# A minibinder for mRNA-decapping enzyme subunit 1

The binder covers a surface of *Schizosaccharomyces pombe* mRNA-decapping enzyme subunit 1 made up of a helix near the N terminus, a patch of β-strands and the adjoining loops. All structures and effects on binding described here are computed predictions, not measurements.

Target sequence: MEDENILRNAVNLQVLKFHYPEIESIIDIASHVAVYQFDVGSQKWLKTSIEGTFFLVKDQRARVGYVILNRNSPENLYLFINHPSNVHLVDRYLIHRTENQHVVGLWMFDPNDMSRIFNIVKESLLR

Starting binder, 87 residues: MDVDKLLDKVLNFMKNGFLDKDGDKTFYKLPVEKGVYIHIEVNDDGSGTIKLWDGKYRHVSADFKNEEELKEKFPELVEEFEELRKQ

In silico complex, binder last:
Amino acid sequence: MEDENILRNAVNLQVLKFHYPEIESIIDIASHVAVYQFDVGSQKWLKTSIEGTFFLVKDQRARVGYVILNRNSPENLYLFINHPSNVHLVDRYLIHRTENQHVVGLWMFDPNDMSRIFNIVKESLLR
Amino acid sequence: MDVDKLLDKVLNFMKNGFLDKDGDKTFYKLPVEKGVYIHIEVNDDGSGTIKLWDGKYRHVSADFKNEEELKEKFPELVEEFEELRKQ
């Protein structure tokens, strides 16, 4: 059981490093996340094509970010979270305001993942 | 591409890889090289679909009833994929 989890984590990290060689480690995982983008013009959450396993990661420069390995196509998402003030919990979304001022809504199918990931992100960035 | 070695990587990845489970389906994503990916969707009964992706949009796929049928179909799928890439 523990050896199986270690082996699976190593395999997951290997996949992530293939796409993004700078990734050093996985901080946490949410098994199923759908990505929305807030459209200012329509004032609506628009679902993107990105949906899959969410990996909270740290790179070789100690930057915190996340990767979603998309179920729908090979096009994945990798974004950095630069400051604790850039993430919020609103309704069912973990909201991430990016450096480019886009507003990303992470809809985590398991609501327990939403609060857990939010707390870990805050902890990772304050240290 | 060595079909037998690639099949061994696929089967090992499915055995030891963790990706995602959604209801009665498990999803695997195995990168082969830059721009070449294998996506696998497996049902609880062992049936599923395997796709070989060339970039973001082009792919070939095969359905299988179990691992034995996957093994039987895989060489033809790789051949189909290599023909796709020549276009």
């Amino acid at each position: 059981m523990e050896d199986e989890n270690i082996l699976r984590n190593a395999v997951n990290l290997q996949v992530l490093k293939f796409h993004y060689p700078e990734i050093e480690s996985i901080i946490d995982i949410a098994s199923h996340v759908a990505v929305y983008q807030f459209d200012v013009g329509s004032q609506k959450w628009l679902k993107t094509s990105i949906e899959g396993t969410f990996f909270l990661v740290k790179d070789q420069r100690a930057r915190v970010g996340y990767v979603i390995l998309n179920r729908n196509s090979p096009e994945n998402l990798y974004l950095f979270i630069n400051h604790p003030s850039n993430v919020h919990l609103v309704d069912r979304y973990l909201i991430h305001r990016t450096e480019n001022q886009h507003v990303v809504g992470l809809w985590m199918f398991d609501p327990n993942d939403m609060s857990r990931i939010f707390n870990i992100v805050k902890e990772s960035l304050l240290r | 591409m060595d079909v037998d070695k690639l099949l061994d990587k696929v089967l090992n990845f499915m055995k030891n890889g963790f990706l995602d489970k959604d209801g009665d389906k498990t999803f695997y994503k195995l990168p082969v090289e830059k721009g070449v990916y294998i996506h696998i969707e497996v049902n609880d009964d062992g049936s599923g679909t395997i796709k070989l992706w060339d970039g973001k949009y082009r792919h070939v796929s095969a359905d299988f009833k179990n691992e034995e049928e996957l093994k039987e179909k895989f060489p033809e799928l790789v051949e189909e994929f290599e023909e796709l890439r020549k276009q």

In the starting model, binder Phe13, Asn16 and Pro31 lie along the target helix, against Leu7, Val11, Val15 and Phe18. Binder Asp20, Asp22 and Phe27 gather around target Arg71, binder Lys29 meets target Leu69 and Asn70, and binder Tyr37, His39 and Trp53 surround target Pro74. Both chains have a phenylalanine at position 18.

Each variant is made from, and compared with, the working design, meaning the best binder so far. All replacements are in the binder.

## Asp20Tyr

Asp20Tyr leaves predicted affinity about the same. On the binder's first strand, the aspartate's salt bridge to target Arg71 gives way to tyrosine packing on target Thr53 and Leu69. Binder Leu19 gains contacts with the target helix while Phe13 and Asn16 lose theirs. The gains and losses may cancel, and Asp20 stays.

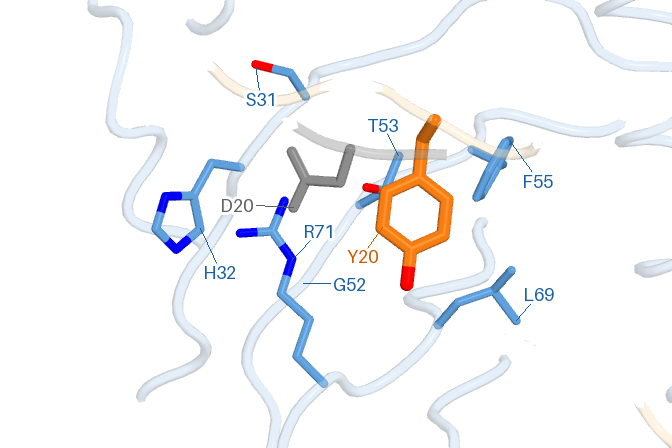
Asp20Tyr, with the old side chain in gray, the new one in orange and target residues, including Thr53, Leu69 and Arg71, in blue. In every panel, a dashed line is a polar contact in that particular model; a bond that most other predictions lack is treated as absent in the text.

## Phe18Leu

The Phe18Leu variant probably underperforms in silico. The binder's phenylalanine sits in a loop, resting against target Asn12 and making a backbone hydrogen bond to it. The leucine variant cannot be placed reliably on the target, so its contacts offer no explanation, and it is set aside.

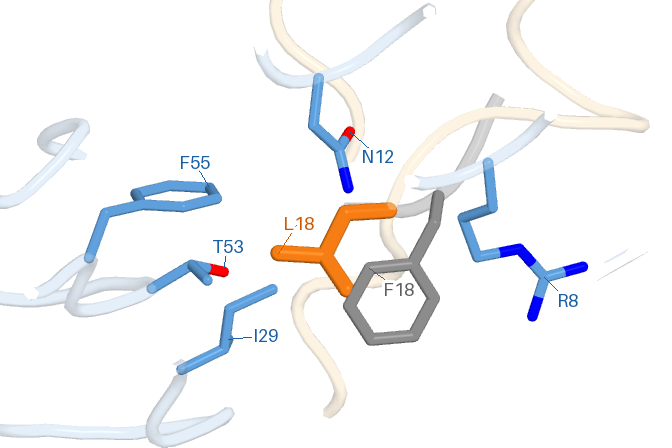
Binder Phe18Leu with target Arg8, Asn12, Thr53 and Phe55.

## Lys29Trp

With Lys29Trp, predicted affinity falls. From the second strand, the lysine lies against target Leu69 and Asn70 and hydrogen-bonds to Asn76 and the Asn70 backbone. No dependable arrangement of the complex emerges with tryptophan, whose rigid ring may be too bulky to reach these polar partners. The working design is unchanged.

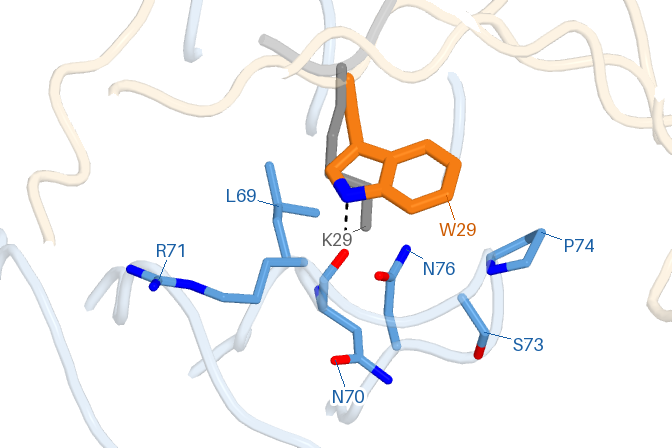
Lys29Trp beside target Leu69, Asn70 and Asn76.

## Glu33Lys

Predicted affinity rises with Glu33Lys, which enters the working design. Both the old and the new side chain, on the second strand, only graze target Phe18, so direct contacts do not explain the gain. Reversing the charge could help through longer-range electrostatics, but that is conjecture.

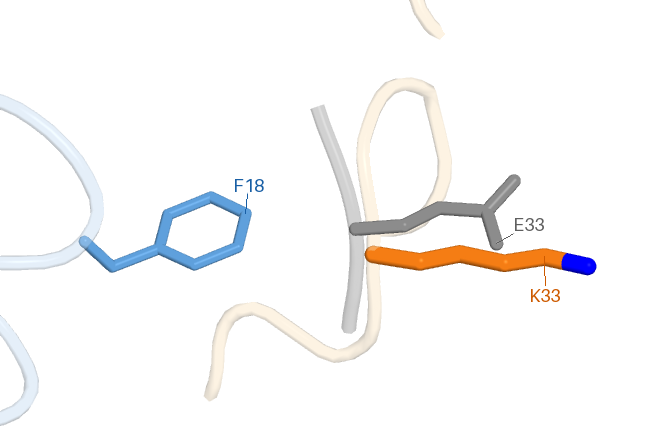
Glu33Lys near target Phe18.

## Phe18His

Phe18His makes little difference to the modelled interface. In the working design, the binder's phenylalanine now leans on target Arg8 and keeps its backbone hydrogen bond to target Asn12. Histidine, also a flat ring, preserves the Arg8 contact but loses that bond, while binder Asp20 gains a backbone hydrogen bond to target Thr53. The exchange appears even and is not adopted.

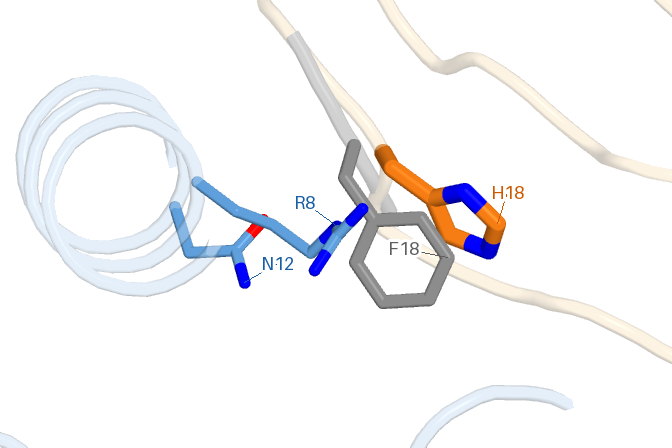
Binder Phe18His with target Arg8 and Asn12.

## Lys33Leu + Trp53Ile

The modelled interface deteriorates sharply with Lys33Leu + Trp53Ile. Beforehand, Lys33 only brushes target Phe18, whereas Trp53, on the fourth strand, covers target Ser73 and Pro74. Afterwards the binder's placement is uncertain. Losing the broad aromatic face is a plausible cause, but position 33 has already proved influential, and this variant cannot separate the two. Neither replacement is kept.

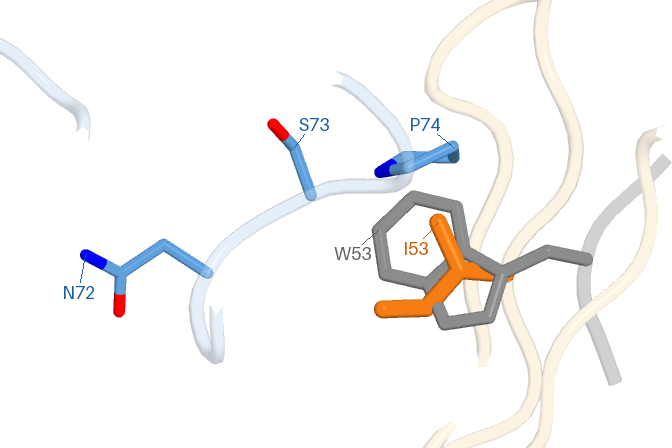
Trp53Ile against target Asn72, Ser73 and Pro74.

## Phe13Met + Asp20Leu

Phe13Met + Asp20Leu performs about as well in silico as the working design. In the binder's first helix, methionine keeps the phenylalanine's contact with target Val11 but not with Val15. Leu20 gives up the aspartate's hydrogen bond to target Thr53 and salt bridge to Arg71, and nestles against target Ile29, Ser31 and Thr53. Binder Phe18 also trades target Arg8 for Val15 and Leu69. New nonpolar contacts may offset the lost polar ones, and the pair is not carried forward.

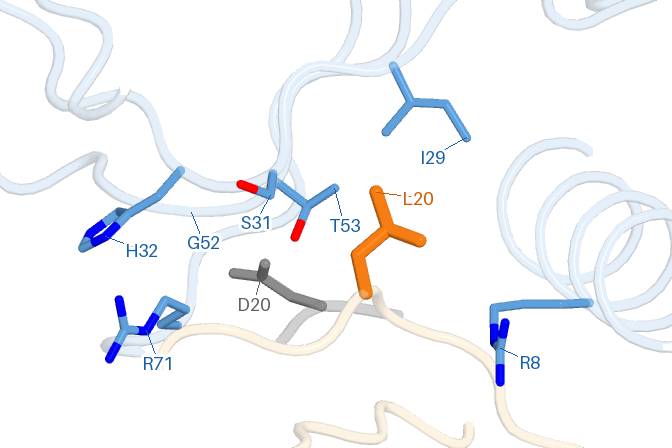
Asp20Leu among target Ile29, Ser31, Thr53 and Arg71.

## Lys29Gln

Lys29Gln brings a large increase in predicted affinity and joins the working design. Glutamine loses the lysine's hydrogen bond to target Asn76 and its packing on Asn70. It still rests on target Leu69, however, and now hydrogen-bonds to the backbone of Leu69 as well as Asn70.

An amide can both donate and accept hydrogen bonds, whereas the side chains of lysine and tryptophan only donate. A compact, neutral amide therefore seems the best match of the three for this exposed stretch of target backbone.

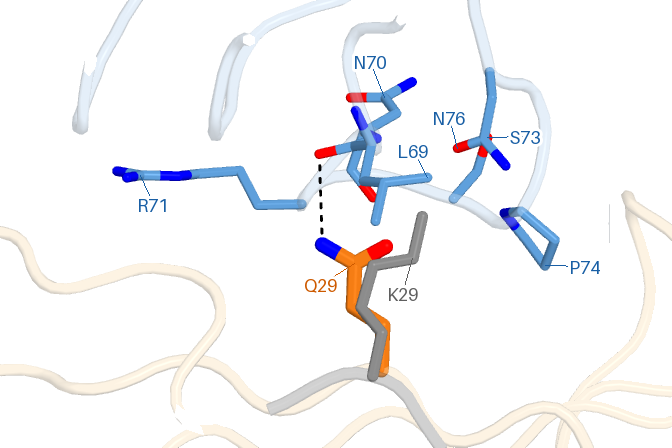
Lys29Gln alongside target Leu69, Asn70 and Asn76.

## Gln29Lys + Lys56Ser

Predicted affinity falls steeply with Gln29Lys + Lys56Ser. The variant removes both the amide that bonds to the backbone of target Leu69 and Asn70 and a loop lysine that lies against target Glu75, and it has no trustworthy docked position. Undoing Lys29Gln could account for much of the fall, leaving the serine's share unknown. Gln29 and Lys56 remain.

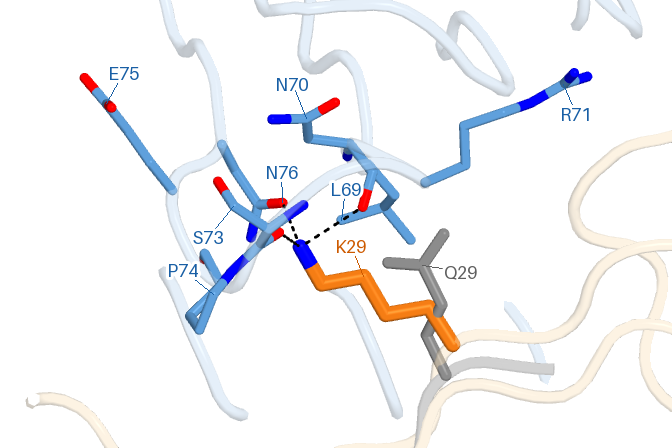
Gln29Lys with target Leu69, Asn70, Glu75 and Asn76.

## Trp53Lys

Trp53Lys underperforms in silico by a wide margin and is dropped. The tryptophan lies over target Ser73 and Pro74, and with lysine the model finds no convincing fit. Aromatic rings often stack well on proline, which a flexible, charged chain cannot mimic. This single replacement suggests that the ring matters, consistent with the earlier variant containing Ile53.

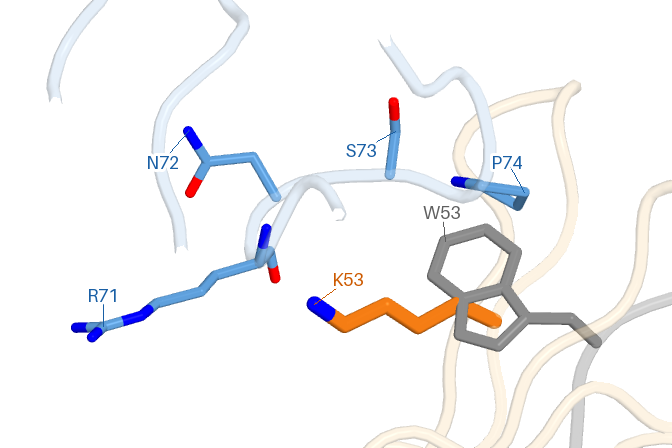
Trp53Lys at the target loop from Arg71 to Pro74.

## Phe13Lys

With Phe13Lys, the modelled interface deteriorates severely. Phenylalanine sits against target Val11 and Val15, but lysine hardly reaches them, and the binder shifts. Binder Leu19 picks up contacts, while Gln29, Pro31 and His39 lose their packing on target Leu69, Val15 and Ser73, respectively. The valines appear to need a nonpolar partner, which also fits the tolerated variant containing Met13. Phe13 is retained.

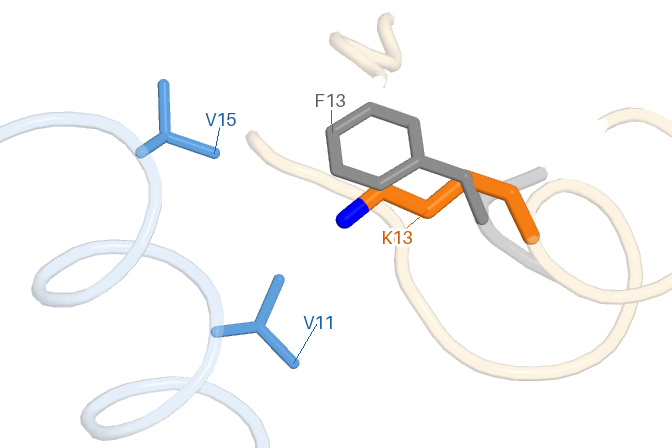
Phe13Lys facing target Val11 and Val15.

## Phe18Glu

Predicted affinity holds roughly steady with Phe18Glu. The binder's phenylalanine by now only skims target Arg8 and Asn12. Glutamate instead lies on target Thr53, Phe55 and Leu69 and hydrogen-bonds to Thr53. Meanwhile binder Asp20 loses its hold on that threonine, and binder Asp22 comes near the like charge of target Glu51. These costs may cancel the gain, and the working design stands.

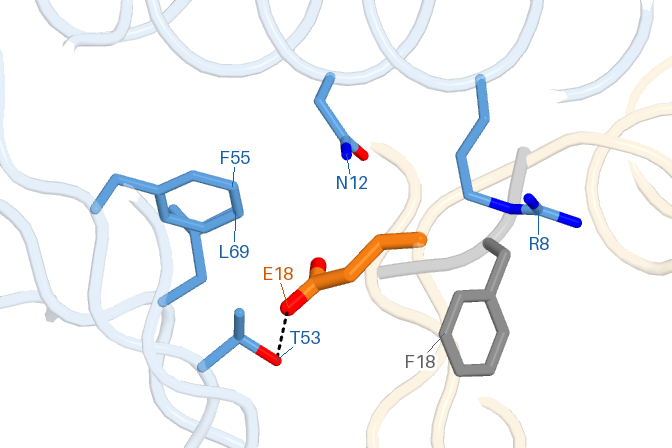
Binder Phe18Glu with target Arg8, Asn12, Thr53, Phe55 and Leu69.

## Gln29Lys + His39Asn

Gln29Lys + His39Asn greatly decreases predicted affinity. The lysine leaves target Leu69, bonding to Asn76 and the backbone of Asn70, Ser73 and Pro74. On the third strand, the histidine's packing against target Ser73 and Pro74 gives way to glancing contacts from asparagine. Binder Asp20 also switches its salt bridge from target Arg71 to Arg8.

Extra hydrogen bonds evidently do not guarantee a better prediction. Since restoring lysine is already expected to be costly, the effect of Asn39 is unresolved. Both replacements are discarded.

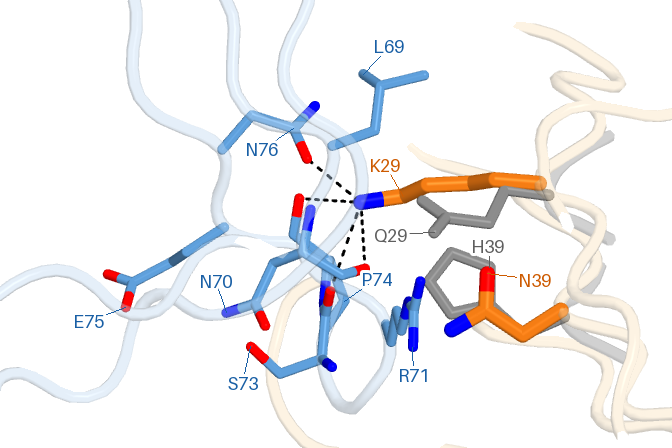
Gln29Lys + His39Asn with target Leu69, Asn70, Ser73, Pro74 and Asn76.

## Phe18Leu + Glu41Arg

The modelled interface improves slightly with Phe18Leu + Glu41Arg, and both are kept. Where the binder's phenylalanine scarcely meets target Arg8 and Asn12, leucine settles on target Thr53, Phe55 and Leu69, a largely nonpolar patch suited to its branched chain. Position 41, on the third strand, makes no persistent target contact before or after.

Neither replacement can be credited alone. Phe18Leu by itself was probably unfavorable in the starting design, so the difference may lie in Arg41 or in the replacements adopted since.

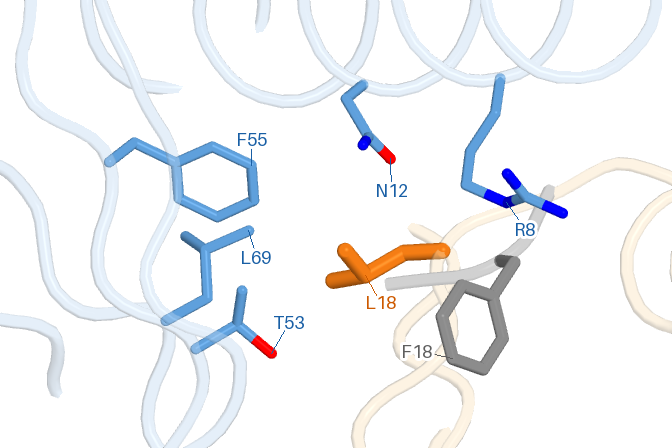
Binder Phe18Leu with target Arg8, Asn12, Thr53, Phe55 and Leu69.

## Phe18Leu + Lys29Gln + Glu33Lys + Glu41Arg

The best design overall carries these four replacements. It far outperforms the starting binder in silico, and its interface is predicted with confidence.

Final sequence: MDVDKLLDKVLNFMKNGLLDKDGDKTFYQLPVKKGVYIHIRVNDDGSGTIKLWDGKYRHVSADFKNEEELKEKFPELVEEFEELRKQ

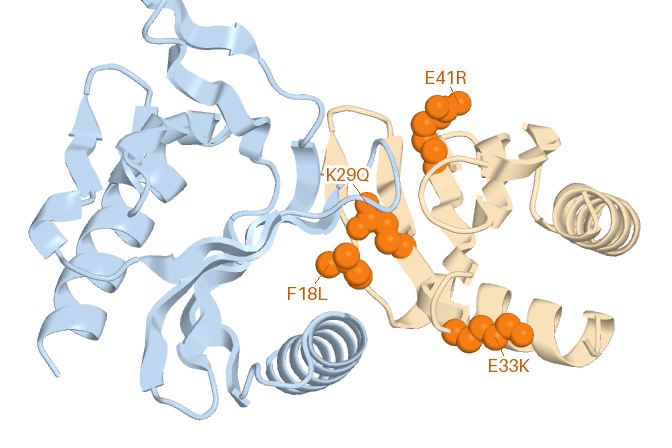
The whole final complex, with the target in pale blue, the binder in pale orange and side chains that differ from the start as orange spheres.

## What this target wants from a binder

The predictions most clearly favor glutamine at binder position 29 to pair with the backbone of target Leu69 and Asn70, tryptophan at 53 over target Ser73 and Pro74, and a nonpolar side chain at 13 against target Val11 and Val15.

Around these, the final model places binder Tyr37 and His39 on target Pro74, binder Pro31 on the target helix, and binder Asp20, Asp22 and Phe27 around target Arg71. Of this group, only Asp20 is varied alone, and its salt bridge appears exchangeable for packing. Binder position 18 is fairly tolerant, with leucine on the target's strand patch in the best design. Lysine is favored over glutamate at 33, for reasons the contacts do not reveal.

The predictions argue against lysine at the nonpolar contacts made by positions 13 and 53, and against either a bulky ring or a long, positively charged side chain at 29.